The target was the bacterial peptide methionine sulfoxide reductase MsrA.

Target sequence: MSTYKKAYIAGGCFWGMEDLFRKQKGITDTEVGYLGGENDNPTYKNHPGHAEGIEITYNPDETSFKHILDYFFRIHNPTTMDRQGNDLGSSYRSTIFFQNEEEKQASEDVIKIVNDSNKWEADAVTTLEPFTKFWPAEPEHQDYLERKPDGYTCHFERFSKSFL

Starting minibinder sequence: ENYREEARYLYEEFKRNGFENSPEAREALDRFMRMVRNGTMDEPEFEHFYRQMMRMMEEAREERRRRRQ

The two are predicted to dock like this:
Amino acid sequence: MSTYKKAYIAGGCFWGMEDLFRKQKGITDTEVGYLGGENDNPTYKNHPGHAEGIEITYNPDETSFKHILDYFFRIHNPTTMDRQGNDLGSSYRSTIFFQNEEEKQASEDVIKIVNDSNKWEADAVTTLEPFTKFWPAEPEHQDYLERKPDGYTCHFERFSKSFL
Amino acid sequence: ENYREEARYLYEEFKRNGFENSPEAREALDRFMRMVRNGTMDEPEFEHFYRQMMRMMEEAREERRRRRQ
């Protein structure tokens, strides 16, 4: 049995991100929260500089960090600065929070593949930020679309075929 | 929760700021109003949409200011 691993990414409103990622093969847990910002103990109403993001727990025997990034780039628009669709602000930026050099290199490799594919209308503007701390969001934001299946999301699978 | 007063305020602000001519803003407003009418909006969705509507209005004001310069 391999030890489960974690990944930290942001691609817009974390309700839709969690809803889609929890269904993927090899994902064993998800938690939404705030990352990369200025204040300690951020909240939904007060998280300057933080992105809405997701902690993904995965089984490395069933998936990989690169496969998680592949899906990430298939479900959100990575070409717009500080927004996702109509969700405006740095809270909704496209970002990968790398934990080590291996993750940073993998992120650069996947971004290059995505850009070279020309499937998006422009190159990804996804930033690579060092992971420092994951701040869990309030309980009402966890598993939101499971409790409210008709709730808001701006995420959907835009490309069914893997980039990799 | 009853968000009718807040929805009326946002609707009037959208009309005042010209967002009716943006397909993205119109879709967002229509979704918000439908959720209010149907009684399906909870507090997290209200806070999300309220924040986004205010940001859309500010962005439109800034764009008009830039074009006048």

All structures and effects on binding described here were predicted by computation, and none was measured.

Carrying E45K/E47Q/R51Q, the binder was predicted to be severely impaired relative to the starting design, which served as the first incumbent. All three positions lay in the binder's third helix. E45 had formed a salt bridge with target K148 and hydrogen bonds to target Y144 and the Y152 backbone, E47 had paired with target K45, and R51 had hydrogen-bonded to target Y92 and the Y44 backbone. The variant could not be placed reliably, but removing acids beside target lysines, and reversing one charge outright, plausibly spoiled the electrostatic match.

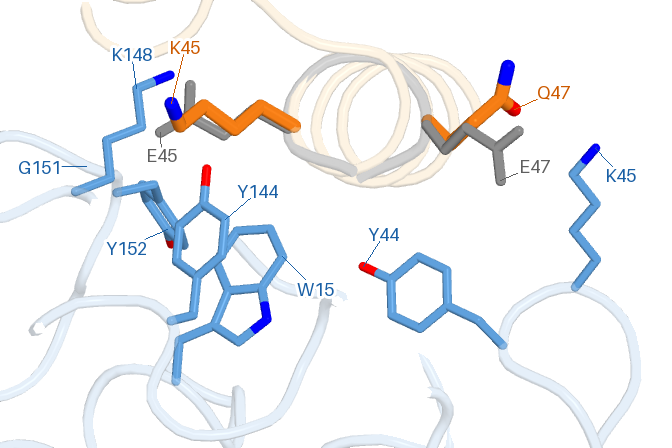
E45K and E47Q laid onto the earlier pose near target K45, Y144 and K148, with old side chains gray, new ones orange and target residues blue. Each close-up shows one of several predicted models, with close polar atoms joined by dashes; the text counts only contacts that most of the models share.

The H48Y/E59I variant's predicted engagement with the target faded sharply, and its pose was uncertain. Binder H48 had nestled against target C13, Y92 and Y152 while hydrogen-bonding to Y44, D87 and Y92, whereas binder E59 only grazed target L88. Tyrosine is larger than histidine and lacks its ring nitrogens, making it the likelier culprit, although the mutations were not separated.

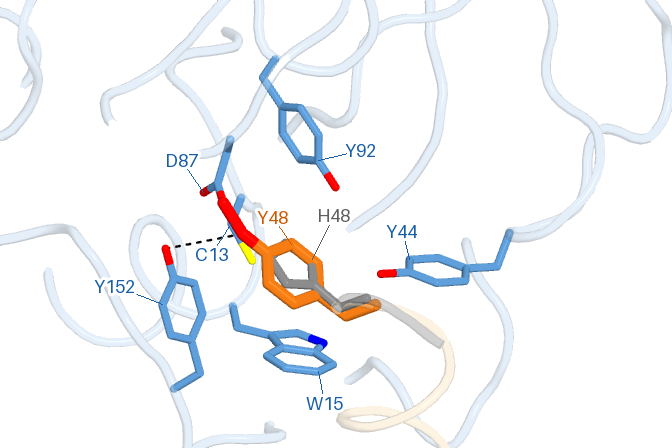
H48Y with target C13, Y44, D87, Y92 and Y152.

When D42N/R55A/E59S was introduced, modelled binding declined. D42, in the binder loop preceding the third helix, had hydrogen-bonded to target Y144, and binder R55 had reached the backbone of target L88. Asparagine removes the loop residue's charge and alanine cannot make that side-chain hydrogen bond, but without a trustworthy pose neither they nor the serine could be singled out.

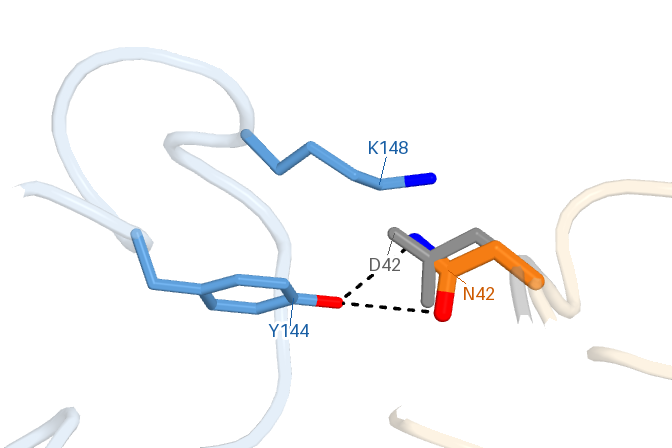
D42N with target Y144 and K148.

The computed interaction between the target and the T40Y/Q52F variant suffered heavily, leaving no dependable binding mode. Binder loop residue T40 had bonded to target K148 through its backbone, and Q52 of the third helix had rested on target D87 and hydrogen-bonded to the L88 backbone. Either bulky ring may have been difficult to accommodate.

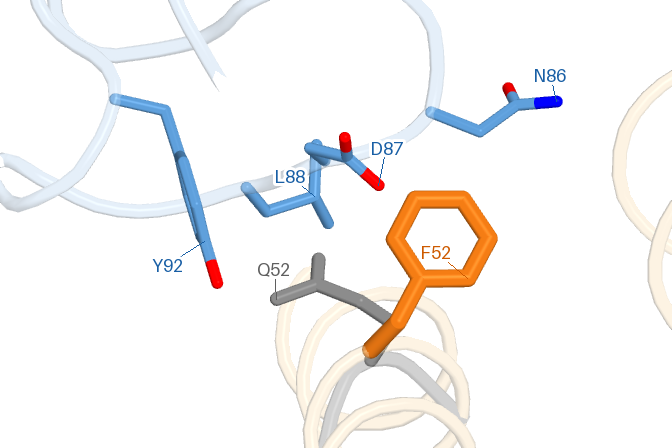
Q52F laid onto the earlier pose beside target N86, D87, L88 and Y92.

E47D/R55K appeared inconsequential for predicted binding and was not retained. The shorter aspartate kept the salt bridge to target K45 and also touched target Y44, while the binder's new lysine preserved the hydrogen bond to the target L88 backbone. Both mutations conserved charge, which seemed sufficient at these positions.

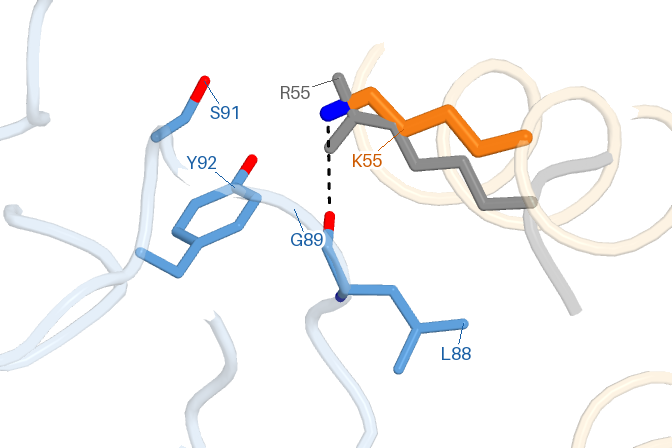
R55K with target L88, G89, S91 and Y92.

With P44E/H48N/Q52F in place, binding was expected to be much weaker than for the incumbent. P44, early in the binder's third helix, had sat against target W15, E140 and Y144, so glutamate would bring a negative charge to an aromatic and already acidic surface. Asparagine removed the well-connected ring of binder H48, and phenylalanine removed the hydrogen-bonding amide of Q52. No reliable pose emerged to distinguish these possible costs.

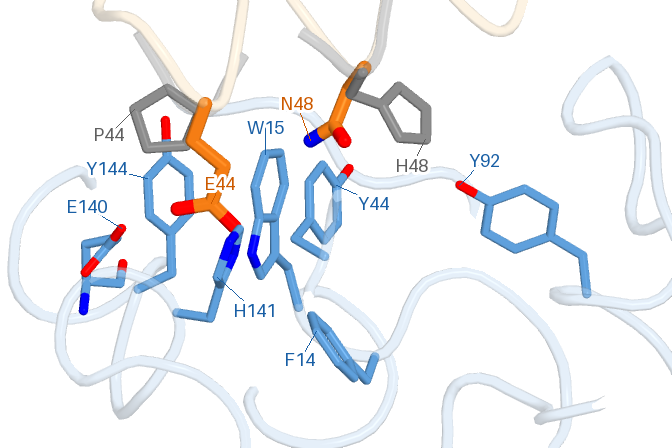
H48N and P44E laid onto the earlier pose among target W15, Y44, Y92, E140 and Y144.

Carrying E47D alone, the binder was essentially unchanged in predicted binding, and the starting design remained the incumbent. Aspartate again paired with target K45 and lay against target Y44, suggesting that the length of this acid mattered little.

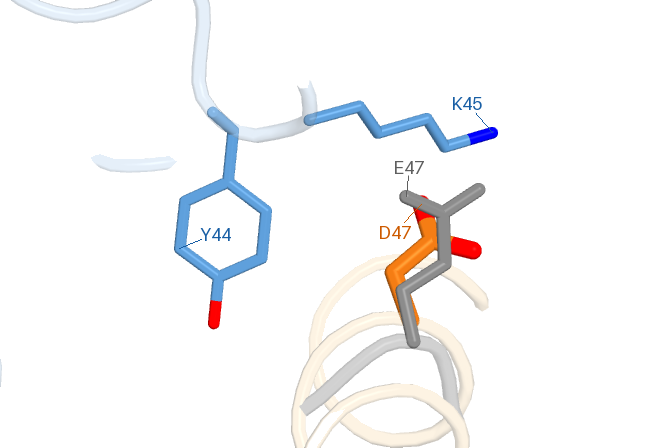
E47D with target Y44 and K45.

The R31A/Q52L variant's engagement with the target likely faded, according to the model, and its placement was doubtful. R31, in the binder's second helix, had only brushed target Y152. Leucine at binder position 52 gave up the hydrogen bond to the target L88 backbone, and its branched shape may have offered little in exchange, though a cost from losing the arginine could not be excluded.

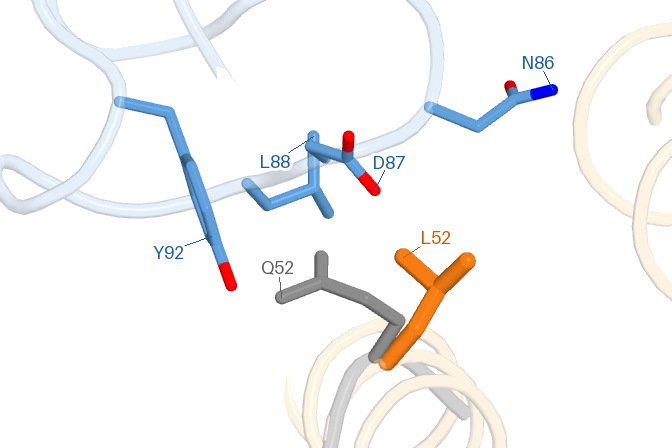
Q52L with target N86, D87, L88 and Y92.

When Q52M was introduced, predicted binding improved, and this variant became the incumbent. Methionine abandoned the contacts with target D87 and L88 and settled against target N86. Elsewhere, binder H48 gained contact with target W15 but lost its hydrogen bond to Y92, and binder R51 formed a salt bridge with target E52. The glutamine's hydrogen bond was therefore dispensable, and a long, flexible, unbranched side chain may fit here in a way that leucine and phenylalanine could not.

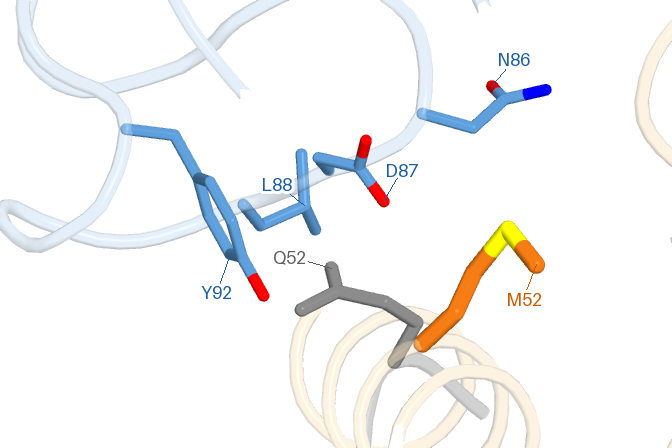
Q52M with target N86, D87, L88 and Y92.

The modelled interaction between the target and the R31K/E47Y/M52T variant suffered. Tyrosine at binder position 47 still lay against target Y44 and K45 but could not form the salt bridge, and the short threonine scarcely reached target N86 and D87. Binder residue 31 remained marginal as lysine. Other contacts shifted, including the loss of that between binder H48 and target W15. Reduced packing at position 52 was a plausible cause, though not an isolated one.

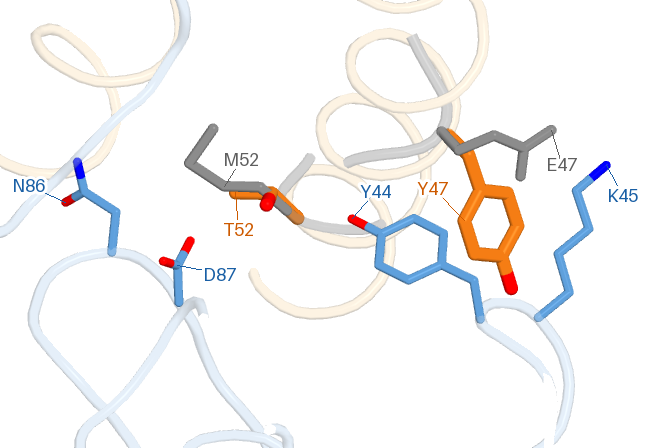
E47Y and M52T with target Y44, K45, N86 and D87.

R26K/F49M/R51K appeared beneficial to predicted binding, and all three mutations were carried forward. Binder F49 had no persistent contact in the incumbent, whereas methionine leaned on target Y152, as binder E45 now did too. Lysine at position 51 kept the hydrogen bond to target Y92 but surrendered the arginine's other interactions, including the salt bridge with target E52. Position 26, in the second helix, stayed clear of the target. Closer packing around Y152 may have explained the gain.

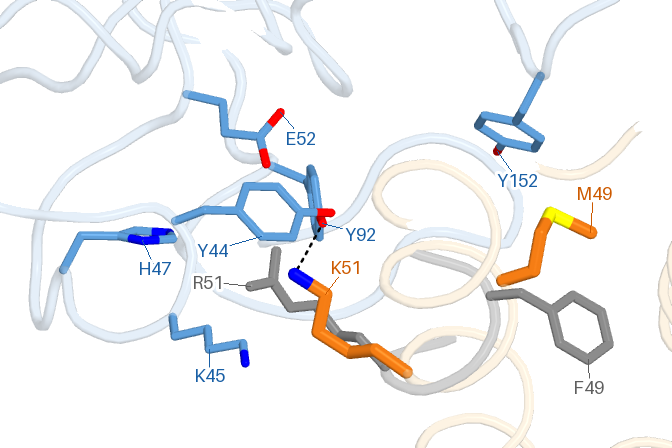
R51K and F49M with target Y44, E52, Y92 and Y152.

With M52A in place, computed binding was weaker than for the incumbent. The methionine had by then spanned target N86 and Y152, while alanine made only glancing contact with N86 and D87. This single mutation showed that the side chain itself contributed, presumably by filling the space between those target residues.

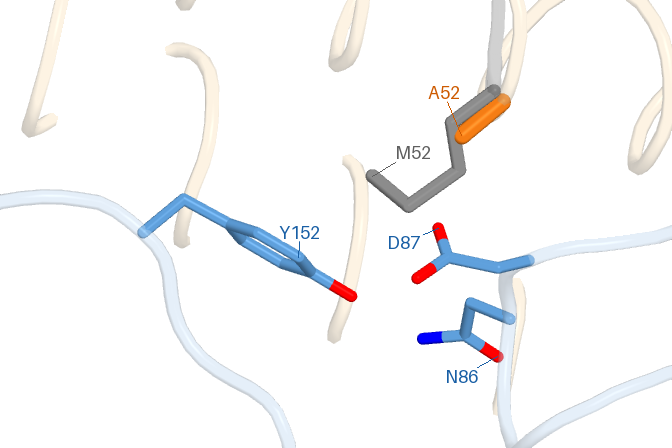
M52A with target N86, D87 and Y152.

Carrying E5A/E47D, the binder was predicted to bind about as well as the incumbent, which was kept. Position 5, in the first helix, did not engage the target, and aspartate maintained the salt bridge with target K45. Binder D42 gained a salt bridge with target K148 while binder E45 slipped away from target W15 and Y152, changes that may have offset each other.

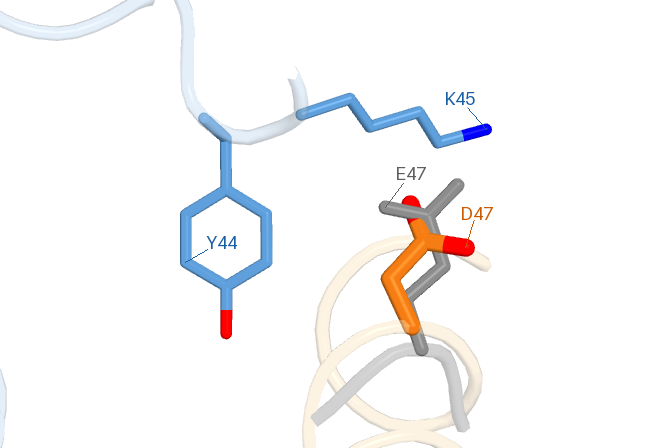
E47D with target Y44 and K45.

The E24Q/M53L variant's engagement with the target was predicted to intensify, making it the new incumbent. E24, in the binder's second helix, had hardly met target N86, but glutamine lay against it and formed a hydrogen bond. An amide can donate as well as accept such bonds, which suits an asparagine partner. Residue 53 had no lasting target contact in either form, although an indirect contribution from the leucine remained possible.

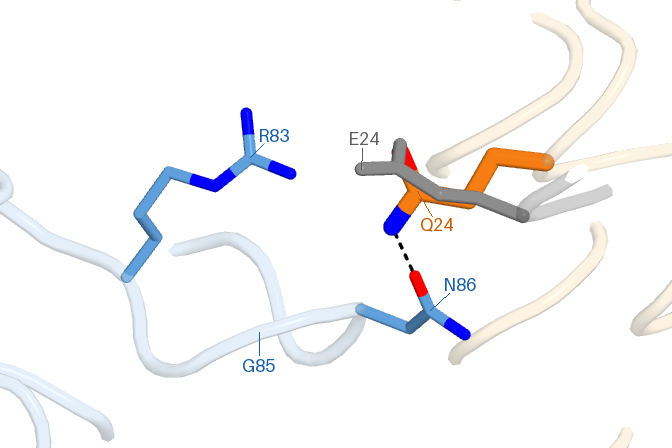
E24Q with target R83, G85 and N86.

When E6R/K51G/E59A was introduced, modelled binding held steady, and the mutations were not adopted. Glycine eliminated binder K51's hydrogen bonds to target Y44 and Y92, and alanine removed a salt bridge that binder E59 had by then formed with target R83. Binder E47 also lost its pairing with target K45, while position 6 stayed outside the interface. A new hydrogen bond from binder R55 to target Y92 may have compensated in part, but the contacts did not fully explain this tolerance.

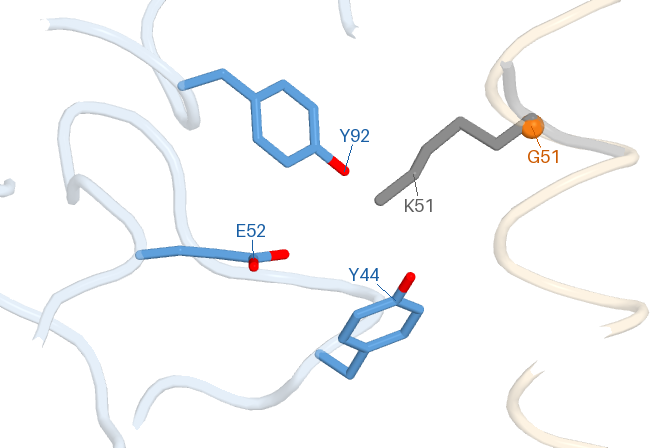
K51G with target Y44, E52 and Y92.

The predicted interaction between the target and the M35K/M41I variant benefited, and it replaced the incumbent. M35, in the binder's second helix, had made no stable contact, whereas lysine reached the backbone of target D150, where a carbonyl offers a natural acceptor for its amino group. Isoleucine in the binder loop gave up a faint contact with target K148. Binder T40 and E45 also lost their bonds to K148, and binder E47 lay against target Y44 and K45 without a salt bridge. The new hydrogen bond may have helped, but the contacts accounted only partly for the gain.

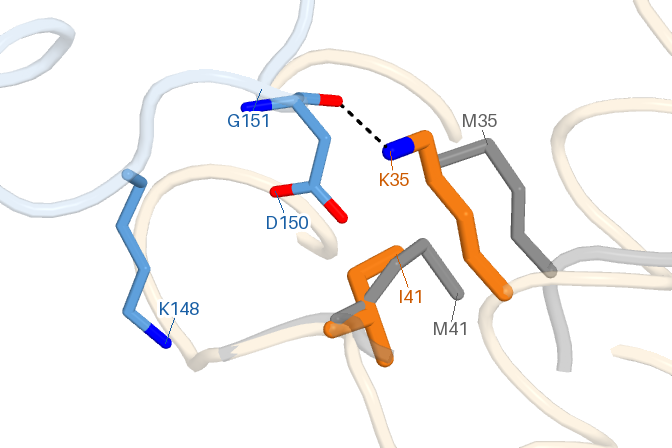
M35K and M41I with target K148, D150 and G151.

E45K/M56K appeared strongly detrimental to predicted binding, and no credible pose was obtained. Binder E45 had fitted against target W15, G151 and Y152 and hydrogen-bonded to the Y152 backbone, while binder M56, further along the third helix, had covered target N86. Lysine cannot accept a hydrogen bond as glutamate does, and it would lie near target K148. Both variants containing E45K fared very poorly, which implicated the charge reversal, although it was never tested alone.

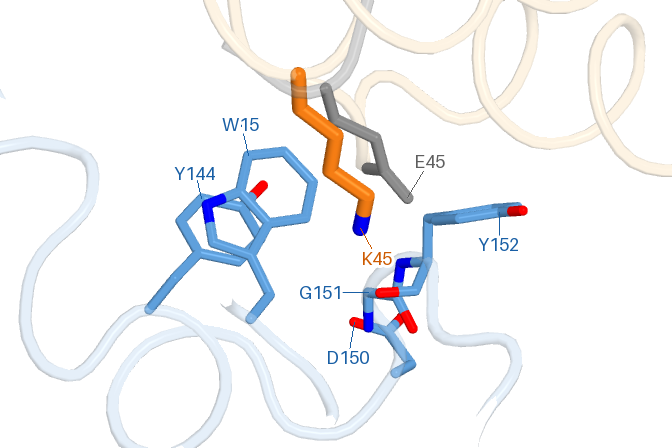
E45K laid onto the earlier pose among target W15, Y144, D150, G151 and Y152.

With Y3F in place, expected binding was about the same as for the incumbent, and the mutation was set aside. This first-helix position made no sustained target contact with or without its hydroxyl. The salt bridge between binder E47 and target K45 reappeared, with no evident benefit.

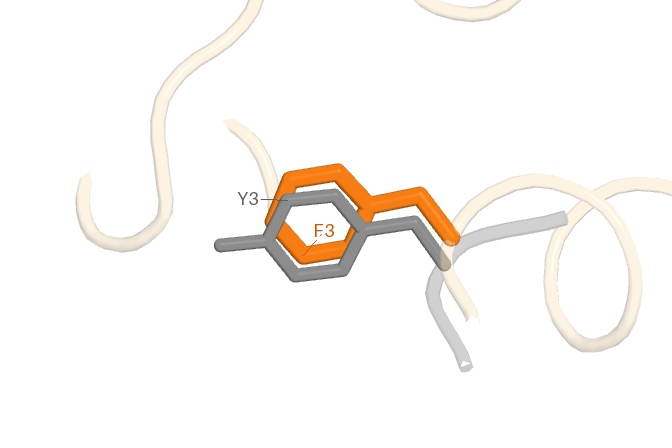
Y3F, with no target residue close enough to be drawn.

Carrying Y3F/E47D, the binder was likewise unchanged in predicted binding, so the incumbent stood. Residue 3 again stayed away from the target, and aspartate exchanged the glutamate's packing against target Y44 and K45 for a salt bridge with K45, apparently an even trade.

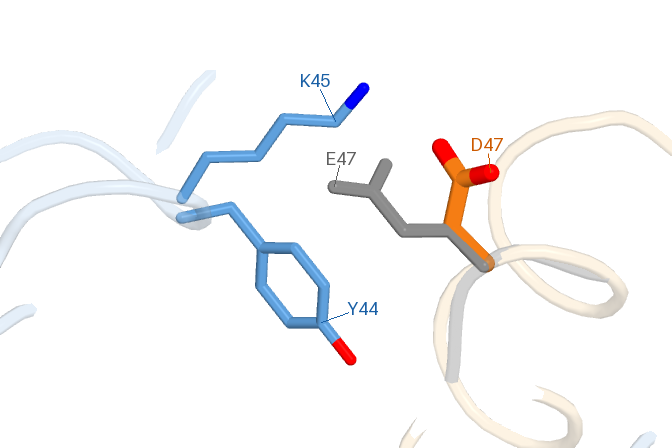
E47D with target Y44 and K45.

The best design overall thus combined E24Q/R26K/M35K/M41I/F49M/R51K/Q52M/M53L. It had a confidently modelled interface and was predicted to bind far better than the starting design.

Final minibinder sequence: ENYREEARYLYEEFKRNGFENSPQAKEALDRFMRKVRNGTIDEPEFEHMYKMLMRMMEEAREERRRRRQ

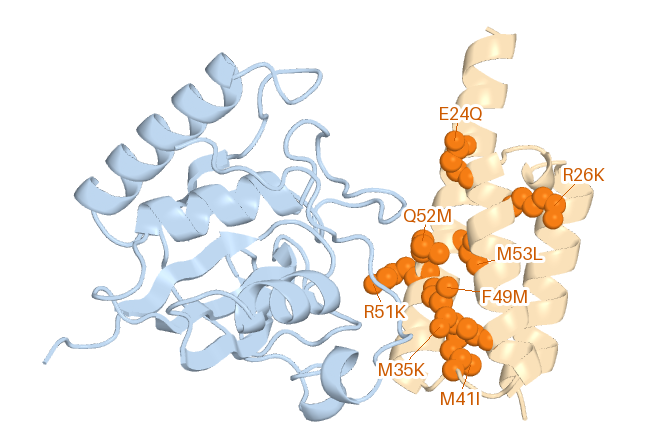
The final complex, with the target pale blue, the binder pale orange and side chains that differ from the start as orange spheres.

Taken together, the predictions favored an interface carried by the binder's third helix and the loop before it. At its core, H48 sat among target C13, W15, Y92 and Y152 and hydrogen-bonded to Y44 and D87, while binder D42, P44 and E45 supplied acids and a compact ring for the surface around target W15, Y144 and Y152. The clearest single preference was for methionine at binder position 52, against target N86 and Y152. Improved variants also brought methionine at 49 to target Y152, glutamine at 24 to target N86 and lysine at 35 to the target D150 backbone, each alongside other mutations.

The predictions accepted either acid at binder position 47 and either arginine or lysine at 55, and tolerated the loss of the side chains at 51 and 59 in one variant. They disfavored shortening M52 to alanine and, on the less direct evidence of combined mutations, branched or aromatic residues at 52, lysine at 45 or 56, glutamate at 44, and tyrosine or asparagine in place of H48.